User: The target is a BppU N-terminal domain-containing protein from an Akkermansiaceae bacterium.

Target sequence: MPIIRKVTDIAAAGTFFPLQGSQYEYLPFNALIEFAIVNRDATGTNDLKATVYSGSDVLQEQANVDVKATATAVYPDDFLLQDVAAAGERIGVQLDSVASANAICLTVVRITPL

Starting nanobody, numbered sequentially: QVQLQESGGGLVQAGGSLRLSCAASGSTSSIRAMGWYRQAPGKEREFVAGIFTNGYAIYADSVKGRFTISRDNAKNTVYLQMNSLKPEDTAVYYCAVLKSYNVSEDDISDSDAAYWGQGTQVTVSS

Here is the predicted structure of the unmutated complex.
């Protein structure tokens, strides 16, 4: 079972694409896709927004990414966004930040072949 | 420009400990992450450990539980505490500033580093 683990350093306001260019950005098989996005903002400010998509499906659009003190993703509790996707479909996460200079965003994607 | 100065390398018996230090100087306000790589004779340089300014640390699987990276932000200095050393840990250890804002936690390579130190030799005798 492939698992994508990306660490994105949120140093300034901007837009970030943690999954772009990754091996499984385009699915090689039909799969269950499970996403966890964890915001480790040292200040506790909730200024990070995430858009999550799987093929043509928008699973979440511009939603606050909760700050989590442990800065880790716990399966299954943190994997709240799920979709069944076909081979050849693209998966993606877009992160938008307005002001965080000390945040680390963890993006974890579990890919279960079907 | 950033200059990196490593210290603390040397010869140690297997099972022993060493602490490496790396001080950064120059344009240090732009540093978001620093870390350590190592290169054993005849092998490719590999990532060992890295730490972000907020304290989040990443370790190579081969050193998890034995090595600890830490940071003194006031001194722009990172430390690598190496415990339970093995002969296979013998290498030149390089301090680096990481340029990457988006890294694969399990696939960090030389291309993720922007600045390098000169290296310090660590030799673990059996």
């Amino acid at each position: 079972m492939p698992i994508i683990r990306k660490v994105t350093d949120i140093a300034a306001a901007g837009t970030f694409f943690p999954l772009q260019g990754s091996q499984y950005e385009y699915l090689p098989f039909n799969a269950l896709i499970e996403f966890a996005i964890v915001n480790r903002d040292a200040t506790g400010t909730n200024d990070l927004k995430a858009t999550v998509y799987s093929g043509s499906d928008v699973l979440q659009e511009q939603a606050n990414v909760d700050v989590k003190a442990t800065a880790t993703a716990v399966y299954p509790d943190d994997f709240l966004l799920q979709d069944v996707a076909a081979a050849g479909e693209r998966i993606g996460v877009q992160l938008d930040s307005v002001a965080s200079a000390n945040a680390i965003c963890l993006t974890v994607v579990r890919i279960t072949p079907l | 420009q950033v200059q990196l100065q490593e210290s603390g390398g040397g010869l140690v018996q297997a099972g022993g400990s060493l602490r490496l230090s790396c001080a950064a100087s120059g344009s240090t306000s732009s540093i978001r992450a620093m870390g350590w790589y190592r290169q054993a004779p005849g092998k490719e340089r590999e990532f060992v450990a890295g730490i972000f300014t907020n304290g989040y640390a990443i370790y190579a699987d081969s050193v998890k539980g034995r090595f600890t990276i830490s940071r003194d932000n006031a001194k722009n200095t990172v430390y690598l505490q190496m415990n339970s050393l093995k002969p296979e840990d013998t290498a030149v250890y390089y301090c680096a500033v990481l340029k990457s804002y988006n890294v694969s936690e399990d696939d960090i390579s030389d291309s993720d580093a922007a600045y390098w130190g000169q290296g310090t030799q660590v030799t673990v005798s059996s």

Model: Every structure and binding outcome here is predicted rather than measured.

User: What does the swap Y101N in the binder's CDR3 do?

Model: Predicted affinity rises, making this variant the running best. Like tyrosine, asparagine pairs backbone to backbone with target D9 and touches target F16. It also rests against D9 and adds a hydrogen bond to its backbone, suggesting that a short polar side chain suits this strand.

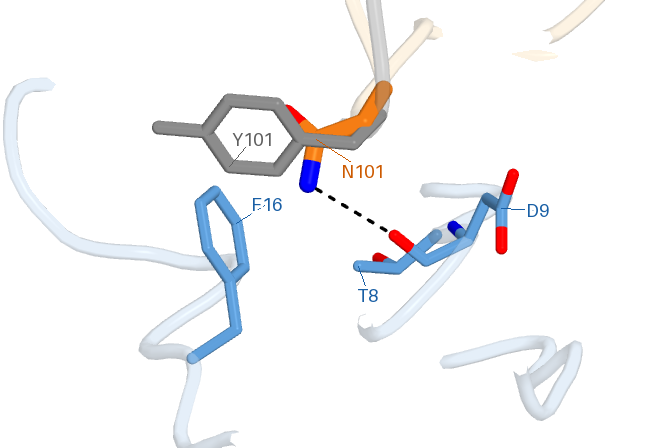
Y101N beside target T8, D9 and F16, with the old side chain gray, the new one orange and target residues blue. Each close-up shows one of several predicted models, with close polar atoms joined by dashes; the discussion ignores those that don't recur across predictions.

User: What about D106Q, further along CDR3?

Model: The modelled interaction gets weaker, so D106 stays. Aspartate only grazes target R5, and glutamine has no stable contact. A negative charge near that arginine may help even at a distance.

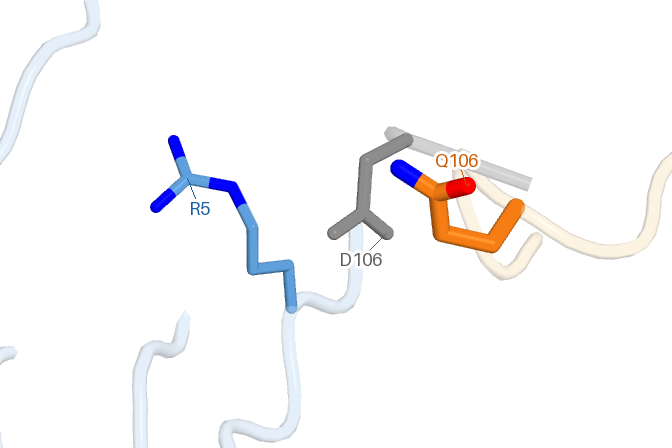
D106Q near target R5.

User: And T53V and N54Q in CDR2, together with S104D in CDR3?

Model: Predicted affinity rises sharply, and all three swaps enter the running best. Binder Q54 keeps asparagine's contact with target I104 and adds a hydrogen bond to target D9, which position 53 stops brushing. Binder D104 gives up serine's hydrogen bond to target K6, only skimming it and R5, while binder D106 gains a salt bridge to target R5. Extra negative charge plausibly suits this basic stretch, but no swap can be credited alone.

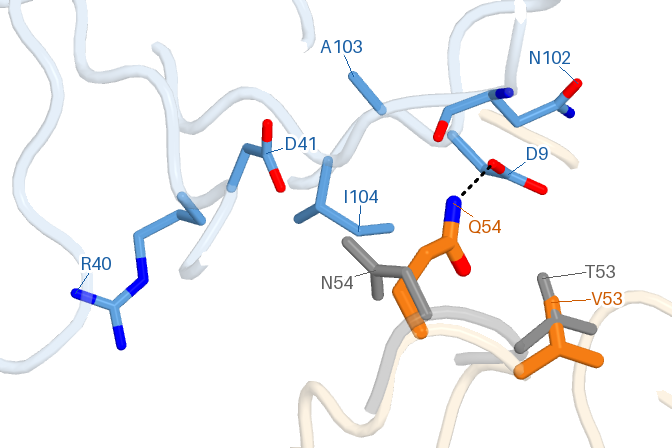
N54Q and T53V with target D9, R40, N102 and I104.

User: How does G55D in CDR2 fare on that background?

Model: Predicted affinity holds about level, and G55 is retained. Neither residue makes steady contact with the target. Binder F52 and Q54 lose contacts with target D9 while binder R32 gains packing there, so the shifts may cancel.

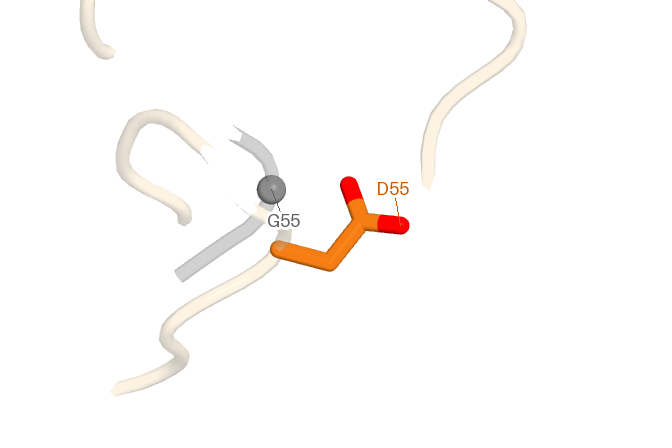
G55D, with no target residue close enough to draw.

User: What happens with N102V in the binder's CDR3?

Model: The modelled interaction is essentially unchanged, so the running best stands. Asparagine hydrogen-bonds to target T8 and the P18 backbone, and lies against target F16 and P18. Valine simply packs against T8 and P18, so compact nonpolar contact apparently can replace those bonds.

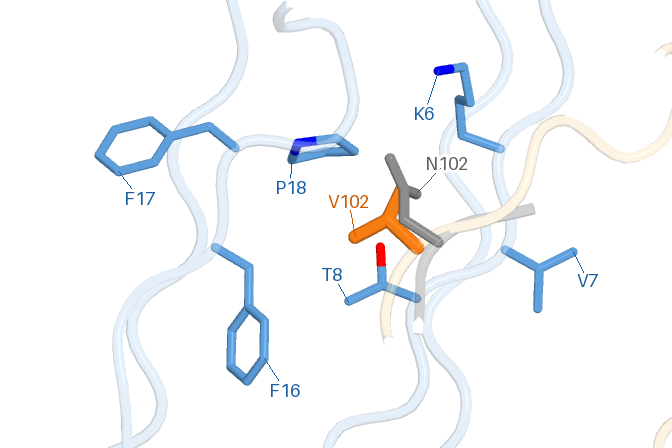
Binder N102V among target T8, F16, F17 and P18.

User: And lengthening its neighbour with N101Q?

Model: Predicted affinity falls, and N101 stays. Glutamine keeps the same backbone bond to target D9 and the same contact with target F16, so the contacts do not explain the loss.

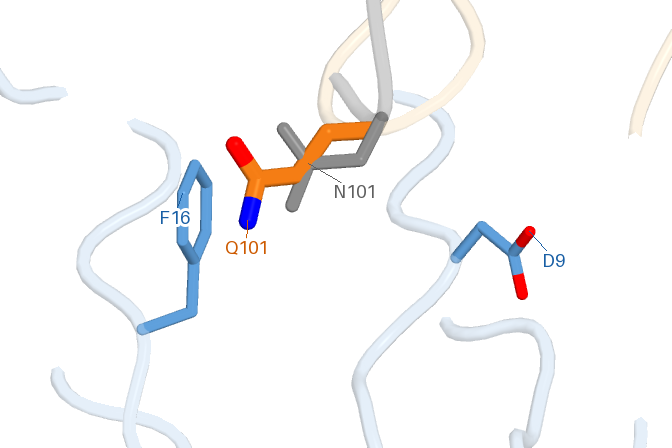
N101Q beside target D9 and F16.

User: What comes of combining Q54K, D107H and A113V?

Model: The modelled interaction gets much weaker, and none is kept. Lysine still touches target I104 but exchanges glutamine's hydrogen bond to target D9 for a salt bridge with target D41. CDR3 positions 107 and 113 have no stable target contact before or after, yet binder N101 and N102 both lose target F16. The cause cannot be isolated, but a new salt bridge evidently guarantees nothing.

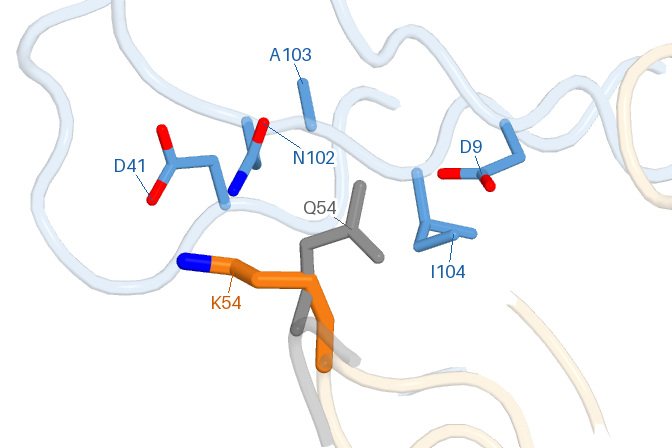
Q54K with target D9, D41 and I104.

User: What does Y56D do in CDR2?

Model: Predicted affinity falls steeply, so tyrosine remains. Its ring lies against target V7, R40 and I104. Aspartate forms a salt bridge with R40 and still touches I104, but loses V7. The charge pair probably cannot repay the loss of a broad ring over nonpolar side chains.

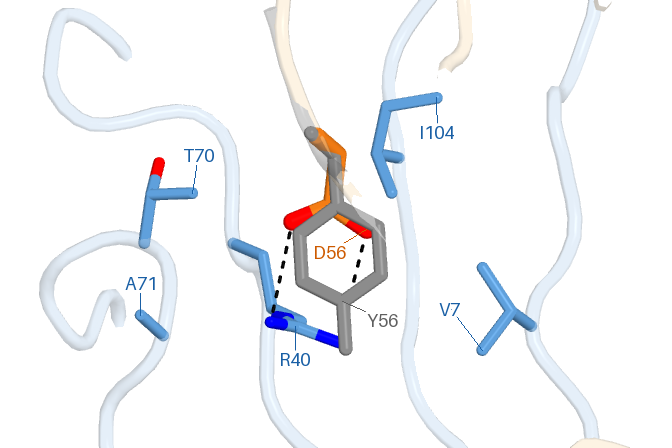
Y56D near target V7, R40 and I104.

User: How about an aromatic ring in CDR3, with N102F?

Model: This variant weakens the modelled interaction and is set aside. Phenylalanine spreads over target T8, F16, F17 and P18 without asparagine's hydrogen bonds. Valine loses those bonds at no clear cost, so bulk is the likelier problem, and binder N101 does lose contact with F16.

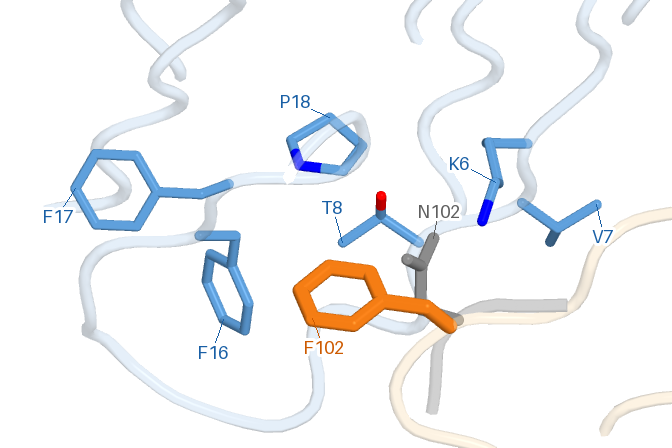
Binder N102F among target T8, F16, F17 and P18.

User: And F52M in CDR2?

Model: There is a large fall in predicted affinity, and F52 stays. Phenylalanine covers target V7, D9 and I104, whereas methionine reaches only V7 and I104. Binder I58 also loses V7. A flat, rigid ring probably fits across these strands better than a flexible chain.

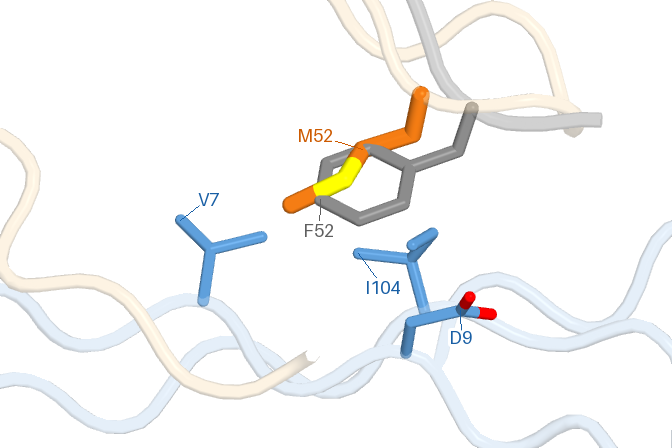
F52M against target V7, D9 and I104.

User: What does methionine do nearby, in Y56M?

Model: The modelled interaction becomes far weaker, so the swap is dropped. Methionine touches target V7, R40 and I104 just as tyrosine does. The contacts therefore offer no explanation, though the ring's shape may matter.

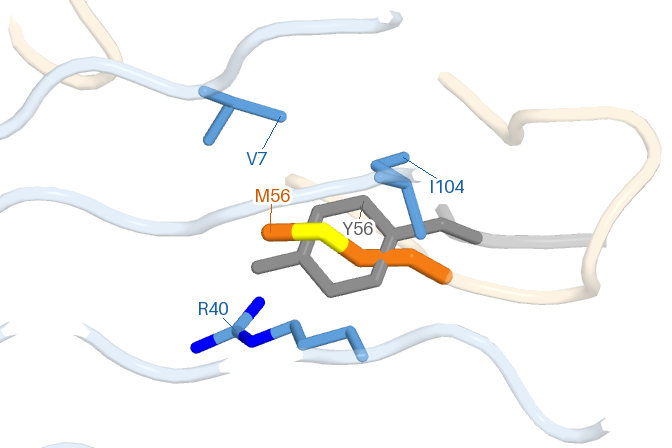
Y56M against target V7, R40 and I104.

User: And Y56W?

Model: Predicted affinity falls, leaving Y56 in place. Tryptophan keeps tyrosine's partners and also reaches target A71. The loss is smaller than with aspartate or methionine, which suggests that this site prefers an aromatic ring, with tyrosine's size or hydroxyl fitting best.

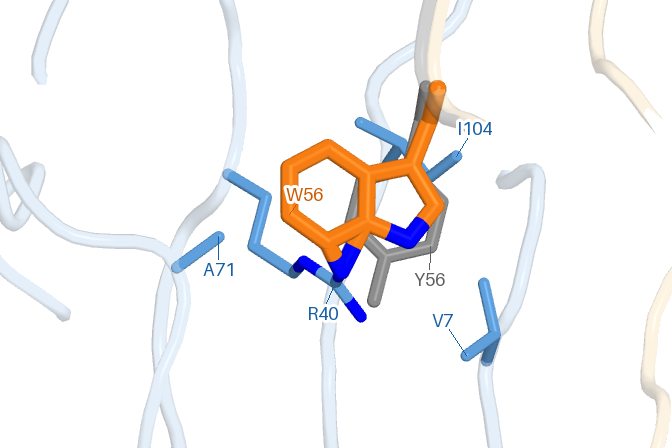
Y56W with target V7, R40, A71 and I104.

User: What about Q54K, G55D and V103I together?

Model: The modelled interaction gets weaker, and the running best is unchanged. Lysine loses glutamine's contacts with target D9 and I104 and leans on target N102 instead. Binder position 55 still has no steady partner, while binder I103 keeps valine's backbone bond to target V7 and adds packing there. Lysine is a suspect, since the earlier Q54K combination also loses ground, but neither variant isolates it.

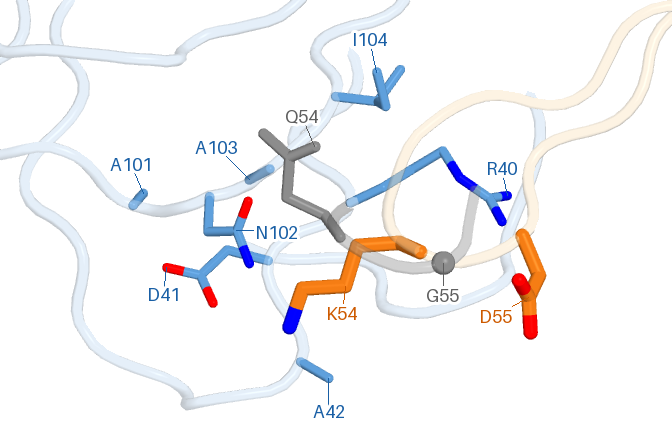
Q54K and G55D near target R40, D41, N102 and I104.

User: How does the binder respond to N102D?

Model: Its predicted affinity falls, so asparagine stays. Despite its similar size, aspartate loses the hydrogen bonds to target T8 and P18 and only skims the surface. Binder N101 also loses its backbone pairing with target D9. Since valine is tolerated, the likely trouble is placing a charge beside the nonpolar target F16, F17 and P18.

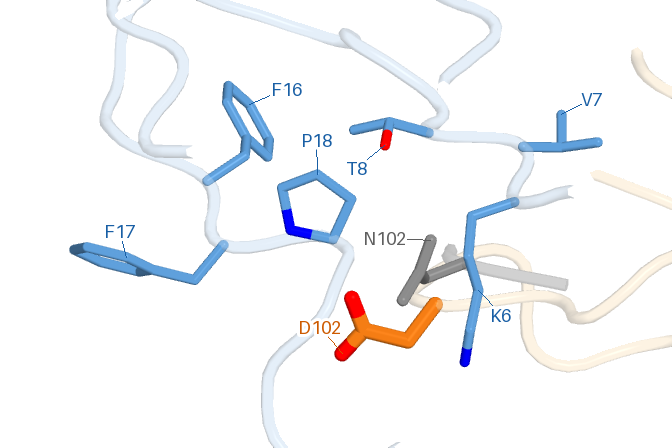
Binder N102D among target K6, T8, F17 and P18.

User: What of Q54E, N102P and D104E in one variant?

Model: Predicted affinity falls sharply, and all are discarded. In the running best, these positions respectively meet target D9 and I104, meet target T8, F16 and P18, and graze target R5 and K6. The variant cannot be placed reliably on the target, so its contacts are unknown. Proline might distort the CDR3 backbone pairing, but that is conjecture.

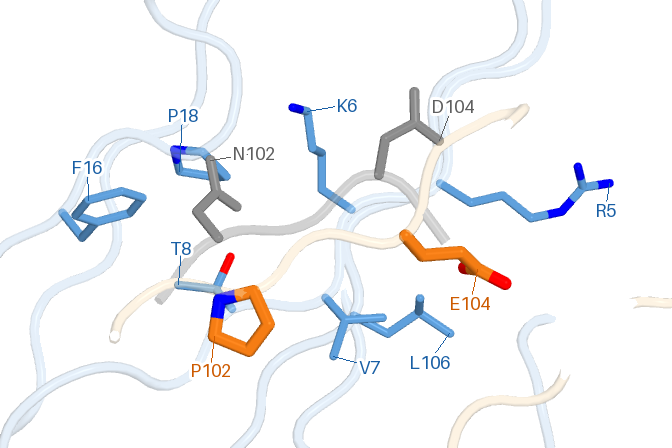
Binder N102P and D104E, laid onto the earlier design's pose, near target R5, K6, T8 and P18.

User: What does R32T do in CDR1?

Model: It makes the modelled interaction weaker, so R32 is kept. Arginine forms a salt bridge with target D9 and touches target N102, while threonine hardly reaches D9. Binder N101 gains contacts with D9, but these apparently cannot replace a long, positive side chain.

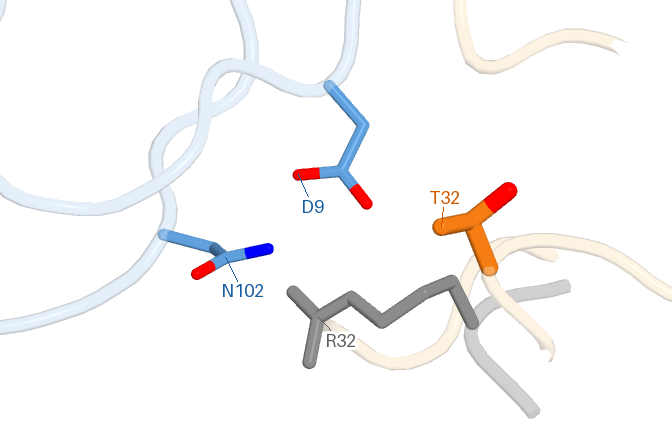
R32T beside target D9 and N102.

User: And Q54D on its own?

Model: Predicted affinity rises, and this variant becomes the running best. Aspartate keeps the contact with target I104 and trades glutamine's hydrogen bond to target D9 for a salt bridge with target R40. Binder R32 gains packing on target D9 and A11, though that also occurs in losing variants. The new charge pair is the likelier benefit, seemingly outweighing some packing lost by binder F52, Y56 and I58.

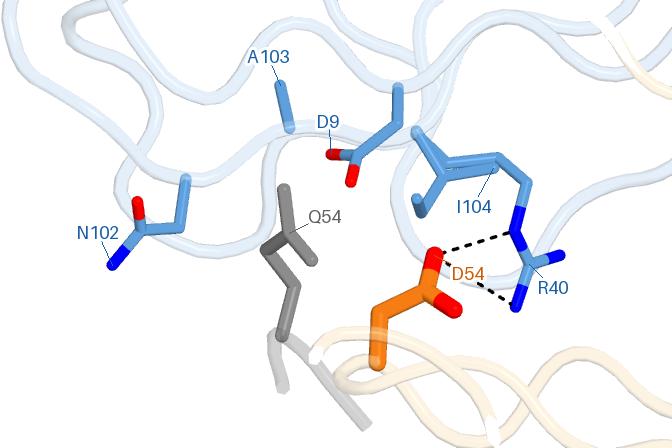
Q54D with target D9, R40 and I104.

User: Which design is best overall?

Model: The one carrying T53V, N54D, Y101N and S104D relative to the start. Its predicted affinity is far higher than the starting nanobody's, and its interface is modelled with confidence.

Final sequence: QVQLQESGGGLVQAGGSLRLSCAASGSTSSIRAMGWYRQAPGKEREFVAGIFVDGYAIYADSVKGRFTISRDNAKNTVYLQMNSLKPEDTAVYYCAVLKSNNVDEDDISDSDAAYWGQGTQVTVSS

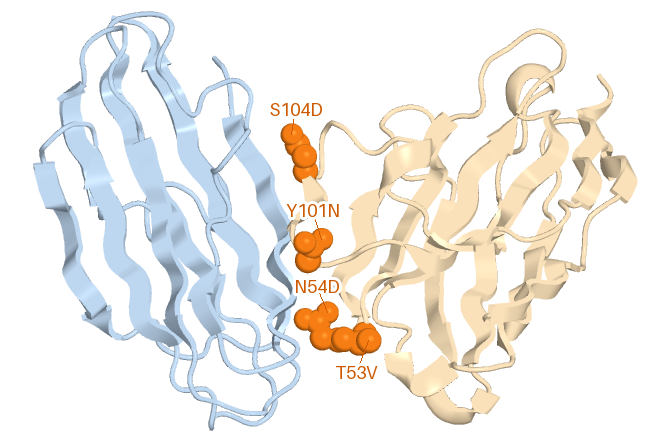
The whole final complex, with the target pale blue, the binder pale orange and side chains that differ from the start as orange spheres.

User: What does this target want from a binder?

Model: The predictions favor a CDR3 that pairs with the target's strand: in the final model, binder S100, V103 and E105 bond backbone to backbone with target D9, V7 and R5. Within that loop, they prefer asparagine to tyrosine or glutamine at 101, a compact, uncharged asparagine or valine at 102, and aspartate at 106 facing target R5.

Elsewhere on the binder, they favor phenylalanine at 52 over target V7 and I104, tyrosine at 56 against target V7 and R40, and complementary charges: arginine at 32 for target D9 and aspartate at 54 for target R40. Binder V53 and D104 arrive in a group, so their separate value is unknown.

The predictions argue most strongly against removing the binder's aromatic rings at 52 and 56, and also against neutralizing 32 or 106 or putting a bulky ring or negative charge at 102.